Minibinder mutations against a Terrabacteria SRPBCC domain-containing protein

The target was an SRPBCC domain-containing protein from the Terrabacteria group.

Target sequence: MKDWREFRLRVFVDRSQEAVFSAWVRSGELERWFLTKAEYYDKEGKPLDPAESAVRGCTYRWEWVEGTIEKGSILTSDGFGSLAFSFGDGCTVALTLARLDGRTAIELLQSHVMTDVDRRERFYVDCLQGWTFYLANLKSVLEGGLDLREKEPVGAHLVNV

Starting minibinder: SEEYKEELEEALEYLKENLEEVYEEVEDLLDDGYKPKFVPLGEDSGILFIFLVNDKYAVYIMVNFDDGDYKISKPKSRR

The predicted pose of the binder on its target:
Amino acid sequence: MKDWREFRLRVFVDRSQEAVFSAWVRSGELERWFLTKAEYYDKEGKPLDPAESAVRGCTYRWEWVEGTIEKGSILTSDGFGSLAFSFGDGCTVALTLARLDGRTAIELLQSHVMTDVDRRERFYVDCLQGWTFYLANLKSVLEGGLDLREKEPVGAHLVNV
Amino acid sequence: SEEYKEELEEALEYLKENLEEVYEEVEDLLDDGYKPKFVPLGEDSGILFIFLVNDKYAVYIMVNFDDGDYKISKPKSRR
């Protein structure tokens, strides 16, 4: 039976764990694969430099190419392989990195997929599809590949499947 | 390269059994000289992601097996 309250994704990246972790916690890195504009703020609300790593208690403002804006907090971080942040209305996203077979494995768990029963299935599917695309784009960009995002959105977002 | 050949063959087998129209689209790309650069690793989420490249272009295919929705990207220039 599918659990509509959470989902897991896993991808492998042929780069160091440090490079992969940095891609999530540095706003300059997020803009290379995930966001049009990324900002992290410290606990006092001061913007971090784009190369500075966000830690527990930092907040974020994330803006995608289509203009969607998300704000939230870094809930936990060990600085090298474990990161969790608030996402959407009441969700938590947790990332776990590990070295496997000479590659870095990323496990993403999105939990507490909120909304009432009638809406959680659509939200679940939208998030699952979105994270699948962006995790693949993270792999593509980091491995020296190609940014898969559309340069000019033409109506629907690339990951509107 | 021969990388991901087994993973691609498994994905194609699953597509042929469950979403033949997507299978045919992927086979057409392979016939046009596209090769897998990577294919889904690790997570059994009901989403399939296949990334194919040739000398000039890259294409991705993403499939949701729960509802049969899919996307085949427009070819994107690699240069």
């Amino acid at each position: 039976m599918k659990d509509w309250r959470e989902f897991r994704l896993r991808v492998f990246v042929d780069r160091s764990q440090e490079a992969v972790f940095s891609a999530w916690v540095r706003s300059g890195e997020l803009e290379r694969w995930f966001l049009t504009k990324a900002e992290y703020y410290d606990k006092e609300g001061k913007p971090l430099d784009p190369a500075e790593s966000a830690v527990r208690g930092c907040t974020y403002r994330w803006e995608w190419v289509e203009g969607t804006i998300e704000k939230g907090s870094i809930l936990t971080s060990d600085g090298f392989g474990s990161l969790a942040f608030s996402f959407g209305d009441g969700c938590t996203v947790a990332l776990t990195l590990a070295r496997l077979d000479g590659r870095t494995a990323i496990e993403l768990l999105q939990s507490h997929v909120m909304t009432d029963v009638d809406r959680r299935e659509r939200f679940y599917v939208d998030c699952l599809q979105g994270w699948t695309f962006y995790l693949a784009n993270l792999k593509s960009v980091l491995e020296g590949g190609l940014d898969l995002r559309e340069k000019e959105p033409v109506g629907a977002h690339l990951v509107n499947v | 390269s021969e990388e991901y050949k087994e993973e691609l063959e498994e994905a194609l087998e699953y597509l042929k059994e469950n979403l033949e129209e997507v299978y045919e689209e992927v086979e057409d790309l392979l016939d046009d000289g596209y090769k897998p650069k990577f294919v889904p690793l690790g997570e059994d989420s009901g989403i399939l992601f296949i990334f194919l490249v040739n000398d000039k272009y890259a294409v991705y295919i993403m499939v949701n097996f729960d509802d049969g929705d899919y996307k085949i990207s427009k070819p994107k220039s690699r240069r």

All structures and effects described here came from computational prediction rather than measurement, so real binding may differ.

The first design made the mutation A58T in strand 3 of the binder, where the alanine only grazed target L146. It was predicted to bind far more weakly than the parent, meaning the best design so far, here the starting sequence. No reliable binding position was found for it. Threonine branches at its beta carbon and carries a hydroxyl, and either feature may have been awkward beside a target leucine.

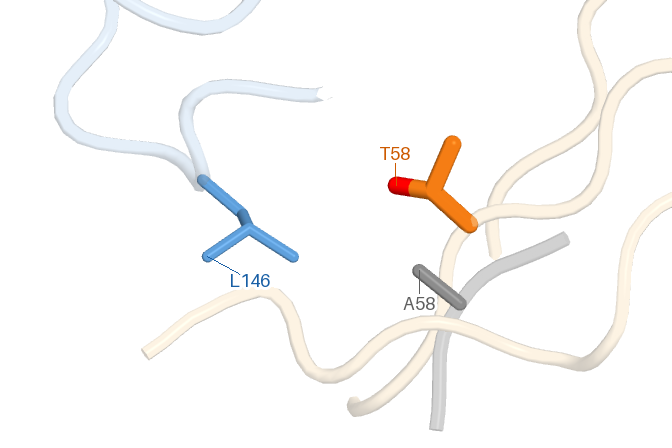
A58T near target L146, with the old side chain in gray, the new one in orange and the target residue in blue. Each close-up shows one of several predicted models, with close polar atoms joined by dashes; the text counts only contacts that most of the models share.

F51L changed a strand 2 phenylalanine that rested against target L148. The mutation was expected to enhance affinity, and this design became the parent. The leucine kept the contact with L148, and binder S45 gained one with target L128. A smaller, more flexible hydrophobic side chain probably fitted this spot more comfortably than the ring.

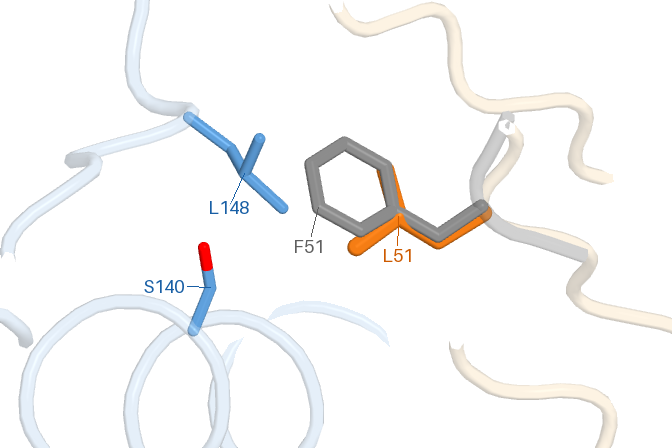
F51L with target S140 and L148.

R78D reversed the charge of a binder loop residue that lightly brushed target L146. The calculation disfavored it, and R78 stayed. The aspartate made no lasting contact, and the binder shifted. Binder E3 and K37 reached target K139, but binder I47 left target T132, and binder K76 lost its packing and backbone hydrogen bond with target D147. Those losses may have outweighed the gains.

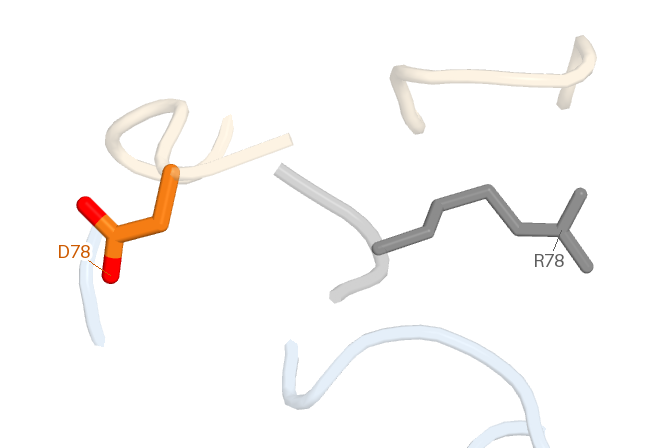
R78D, with the parent binder laid onto the new pose and no target residue close enough to draw.

K76M replaced a loop lysine that hydrogen-bonded to the backbone of target D147 and R149 and lay against D147 and L148. It was predicted to diminish binding sharply and was dropped. Methionine retained only the contact with L148. It has roughly the reach of lysine but no amino group, so the missing hydrogen bonds were the likely cause.

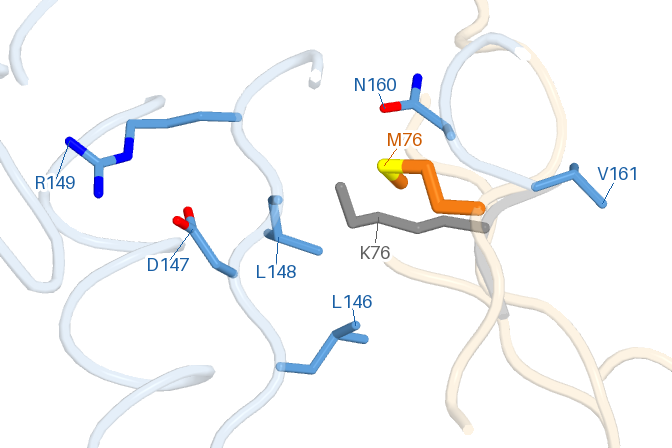
K76M with target L146, D147, L148 and R149.

L51T altered the recently introduced leucine, which sat against target L148. Affinity was expected to be greatly reduced, and the parent stood. The binder could no longer be placed on the target with confidence. Threonine was probably too short and too polar to cover L148 as leucine and phenylalanine had.

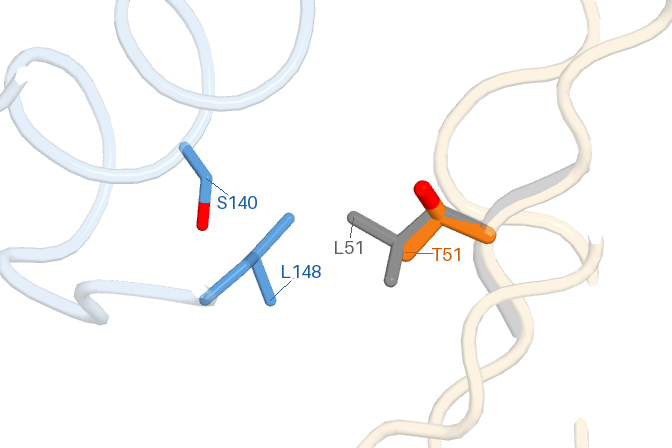
L51T laid onto the parent's pose, with target S140 and L148.

A58L put a larger side chain in place of the alanine at the edge of target L146. Predicted binding was essentially unchanged, so A58 was retained. The leucine contacted target L146 and L148. Binder K37 and R78 also gained contacts with L146, and binder F49 with L148, while binder K71 lost its packing against target V161 and K76 its packing against target D147 and L148. These changes may have cancelled out. Since leucine was tolerated, size alone was unlikely to explain the result with threonine.

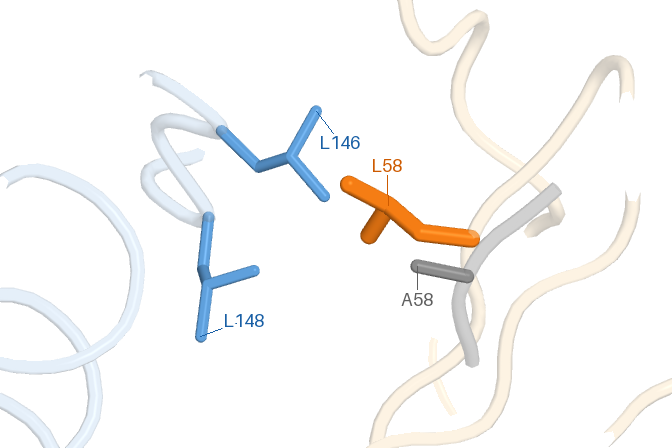
A58L with target L146 and L148.

I47K placed a charge in strand 2, where the isoleucine nestled against L128, Q129 and T132 of a target helix. The design was strongly disfavored by the calculation and was set aside. It had no dependable bound arrangement. Lysine presumably gave up compact hydrophobic packing and brought a charge into a place where shedding water would be costly.

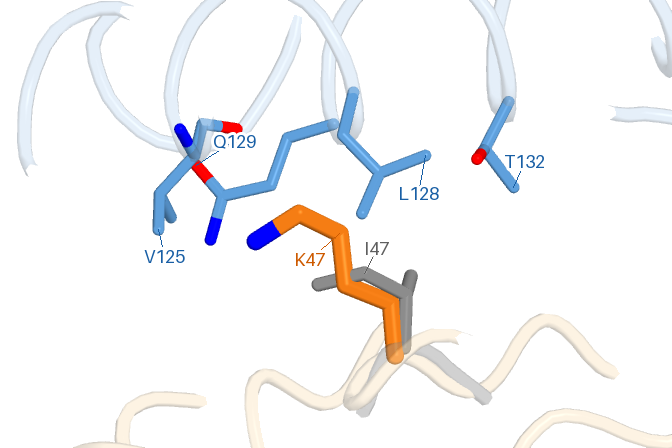
I47K laid onto the parent's pose, with target V125, L128, Q129 and T132.

L51P exchanged the leucine touching target L148 for proline. This design was predicted to bind much more weakly, and L51 remained. No convincing complex emerged. Proline lacks a backbone amide hydrogen and restricts backbone angles, so it probably distorted strand 2 as well as shortening the reach toward L148.

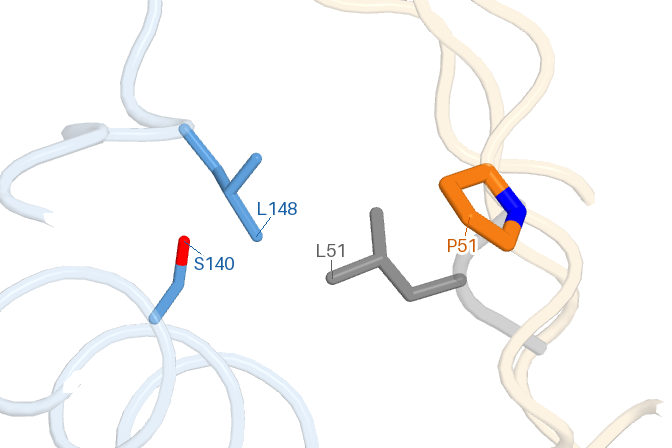
L51P laid onto the parent's pose, with target S140 and L148.

Y60D changed the strand 3 tyrosine that leaned on target F133. It was expected to reduce affinity severely and was not kept. The position of the binder became uncertain. A short, charged aspartate was likely a poor substitute for a broad ring against the nonpolar surface of phenylalanine.

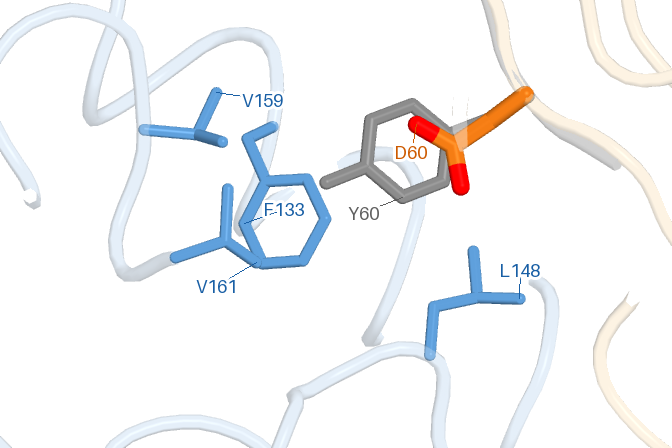
Y60D laid onto the parent's pose, with target F133, L148, V159 and V161.

Y60L gave the same position, next to target F133, an aliphatic side chain. It too was predicted to diminish binding greatly, leaving Y60 in place. Leucine still touched F133 and added target V159, but the binder moved. Binder K71 traded target V161 for H157 and V159, binder S45 left target L128, and binder K76 lost its hydrogen bond to target D147. Taken with Y60D, this suggested that the size and flat shape of the ring mattered beyond simple hydrophobicity.

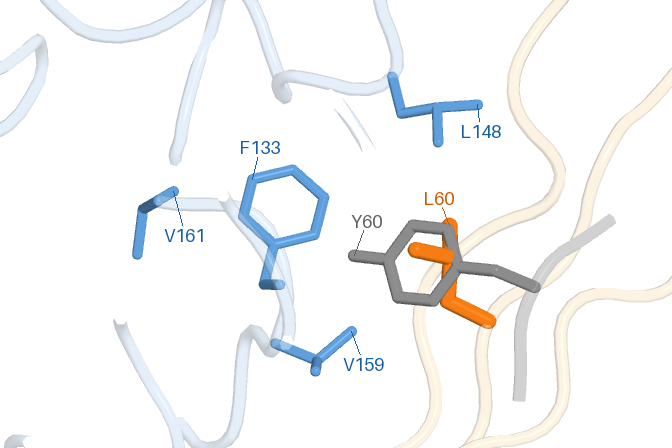
Y60L with target F133, L148, V159 and V161.

L19M altered a binder loop residue that had no persistent contact with the target. The calculation favored it, and it joined F51L in the new parent. Methionine did not engage the target either, although binder F38 picked up a contact with target S140. Any benefit was presumably indirect, and the contacts did not clearly explain it.

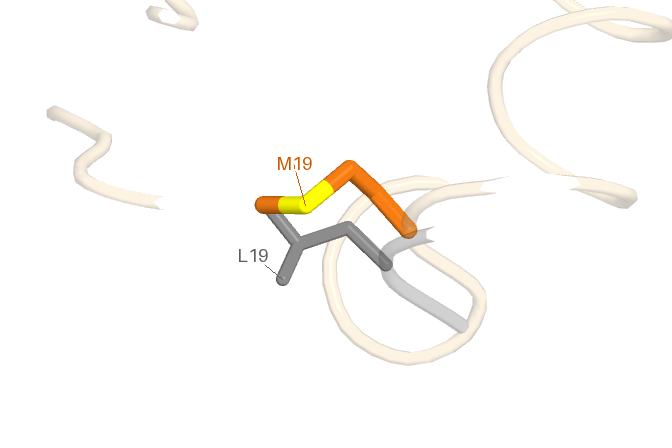
L19M, with no target residue close enough to draw.

L51I swapped the leucine against target L148 for its isomer. The design was predicted to bind far more weakly and was discarded. Isoleucine only skimmed L148. Binder F38 lost target S140, while binder K37 formed a salt bridge with target E143 and binder F49 met target T132. Leucine and phenylalanine both branch at the gamma carbon, whereas isoleucine and threonine branch nearer the backbone, so this position seemed to need its hydrophobic bulk held farther out.

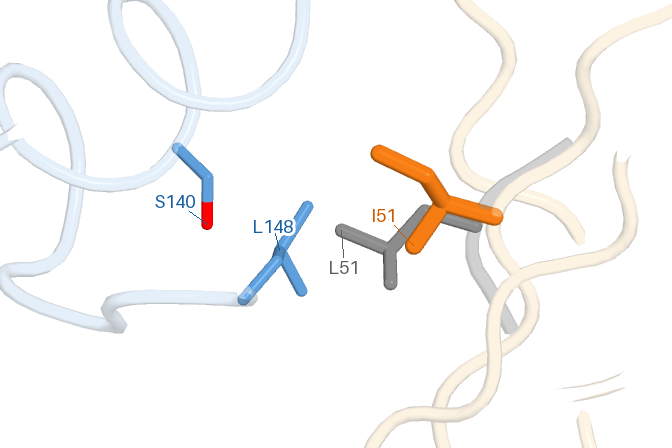
L51I with target S140 and L148.

Y70V shortened a strand 4 tyrosine that made only marginal contact with target L158. It was expected to reduce affinity, and the tyrosine was kept. Valine had no stable target contact, and binder M62 lost its own contact with L158. Binder F38 exchanged target S140 for V11, and binder F49 gained target T132. The tyrosine may have helped by supporting neighboring side chains near L158.

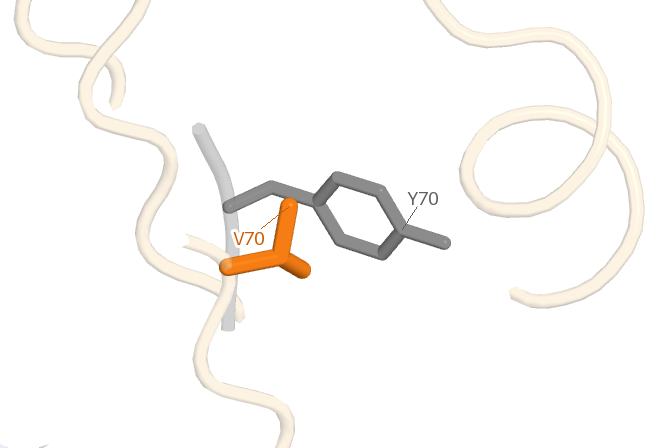
Y70V, with no target residue near enough to show.

S77D added a negative charge at a loop serine that just reached target L146. The calculation showed no clear preference, and the parent was unchanged. Aspartate made the same glancing contact, and no other contacts changed. This side chain probably contributed little to the interface.

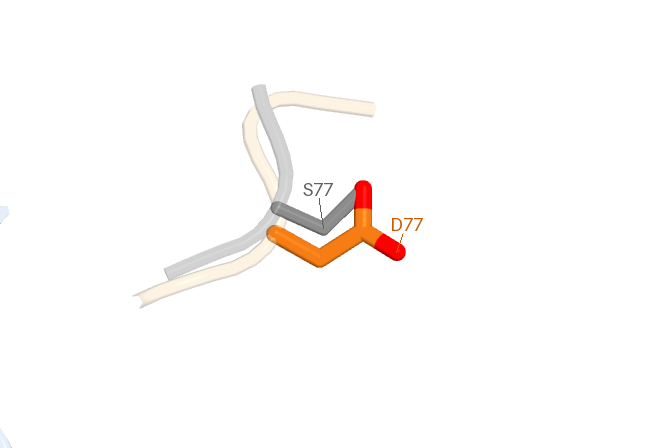
S77D, with no target residue close enough to draw.

D67Y replaced a loop aspartate that made faint contact with target Q129. The mutation was predicted to boost binding and was carried forward with F51L and L19M. The tyrosine lay against target V125 and H157 and formed hydrogen bonds to target D126 and the backbone of R122. Binder D66 also met V125 and binder K76 met target L146, while binder F38 lost target S140 and binder M62 lost target T132. Tyrosine likely suited this mixed surface by offering both a ring and a hydroxyl, and removing a negative charge near D126 may have helped.

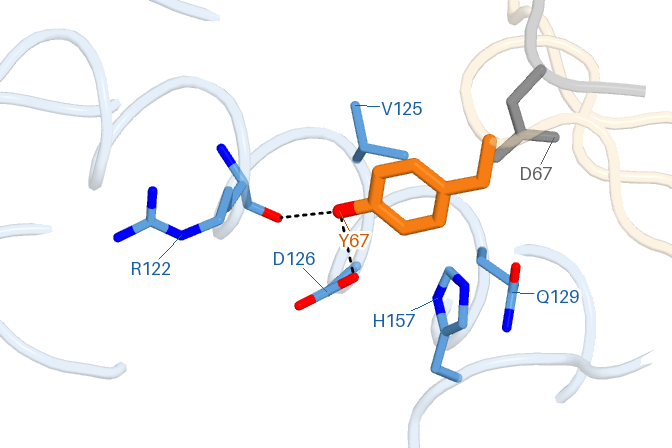
D67Y with target R122, V125, D126, Q129 and H157.

F49N changed the strand 2 phenylalanine that covered target F133 and A136. It was heavily disfavored by the calculation and was not adopted. Asparagine contacted only target T132, and the binder shifted, losing the hydrogen bonds from its N64 to target Q129 and from its Y67 to target D126. A small polar amide probably could not hold the binder on this nonpolar face of the helix.

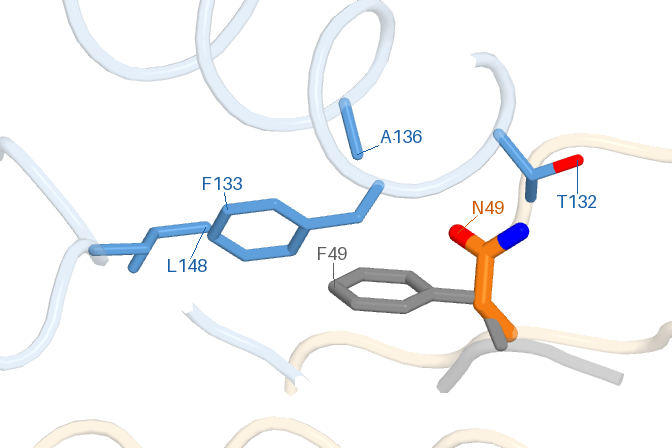
F49N with target T132, F133, A136 and L148.

F49I substituted a branched hydrophobic residue for the same ring over target F133 and A136. Binding was predicted to be much weaker, so F49 stayed. Isoleucine touched both residues as well as target T132, and binder Y60 gained target L148, so the contacts alone did not account for the drop. Together with F49N, the result suggested that the broad aromatic surface was hard to replace.

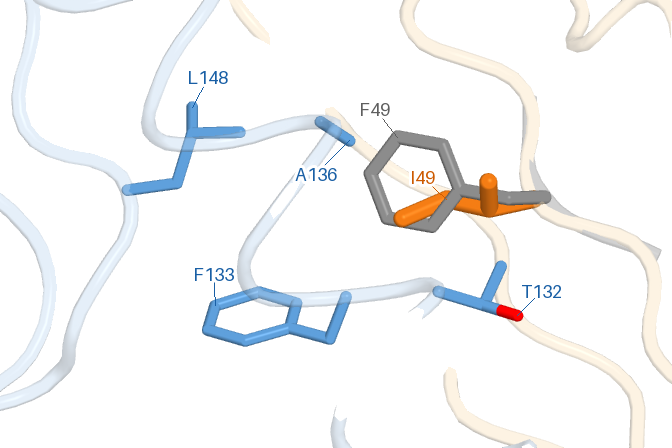
F49I with target T132, F133, A136 and L148.

The best design overall carried L19M, F51L and D67Y. It was predicted to bind far more tightly than the starting minibinder, and its interface was modelled with confidence.

Final sequence: SEEYKEELEEALEYLKENMEEVYEEVEDLLDDGYKPKFVPLGEDSGILFILLVNDKYAVYIMVNFDYGDYKISKPKSRR

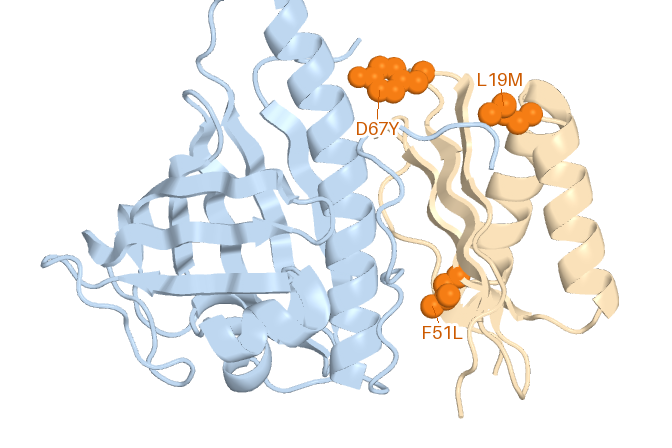
The final complex, with the target in pale blue, the binder in pale orange and the side chains changed by L19M, F51L and D67Y as orange spheres.

Overall, the predictions favored a binder whose strands presented a closely fitted hydrophobic face to the target helix spanning L128 to K139 and to target L148. On the binder, this meant isoleucine at 47 against target L128, Q129 and T132, aromatic rings at 49 and 60 against target F133, and leucine at 51 against L148. Binder F38 and M62 extended that face, although neither was mutated. Around it, the predictions favored a lysine at 76 to hydrogen-bond with the backbone of target D147 and R149, and a tyrosine at 67 to reach target R122, V125, D126 and H157. Binder M19, Y70 and R78 were each preferred to the one alternative compared, despite little or no direct contact when tested.

The calculation disfavored charged or small polar residues on the binder's hydrophobic face, aliphatic replacements for the rings at 49 and 60, proline or beta-branched residues at 51, threonine at 58, and loss of the amino group at 76. Leucine at 58 and aspartate at 77 were tolerated but brought no predicted gain.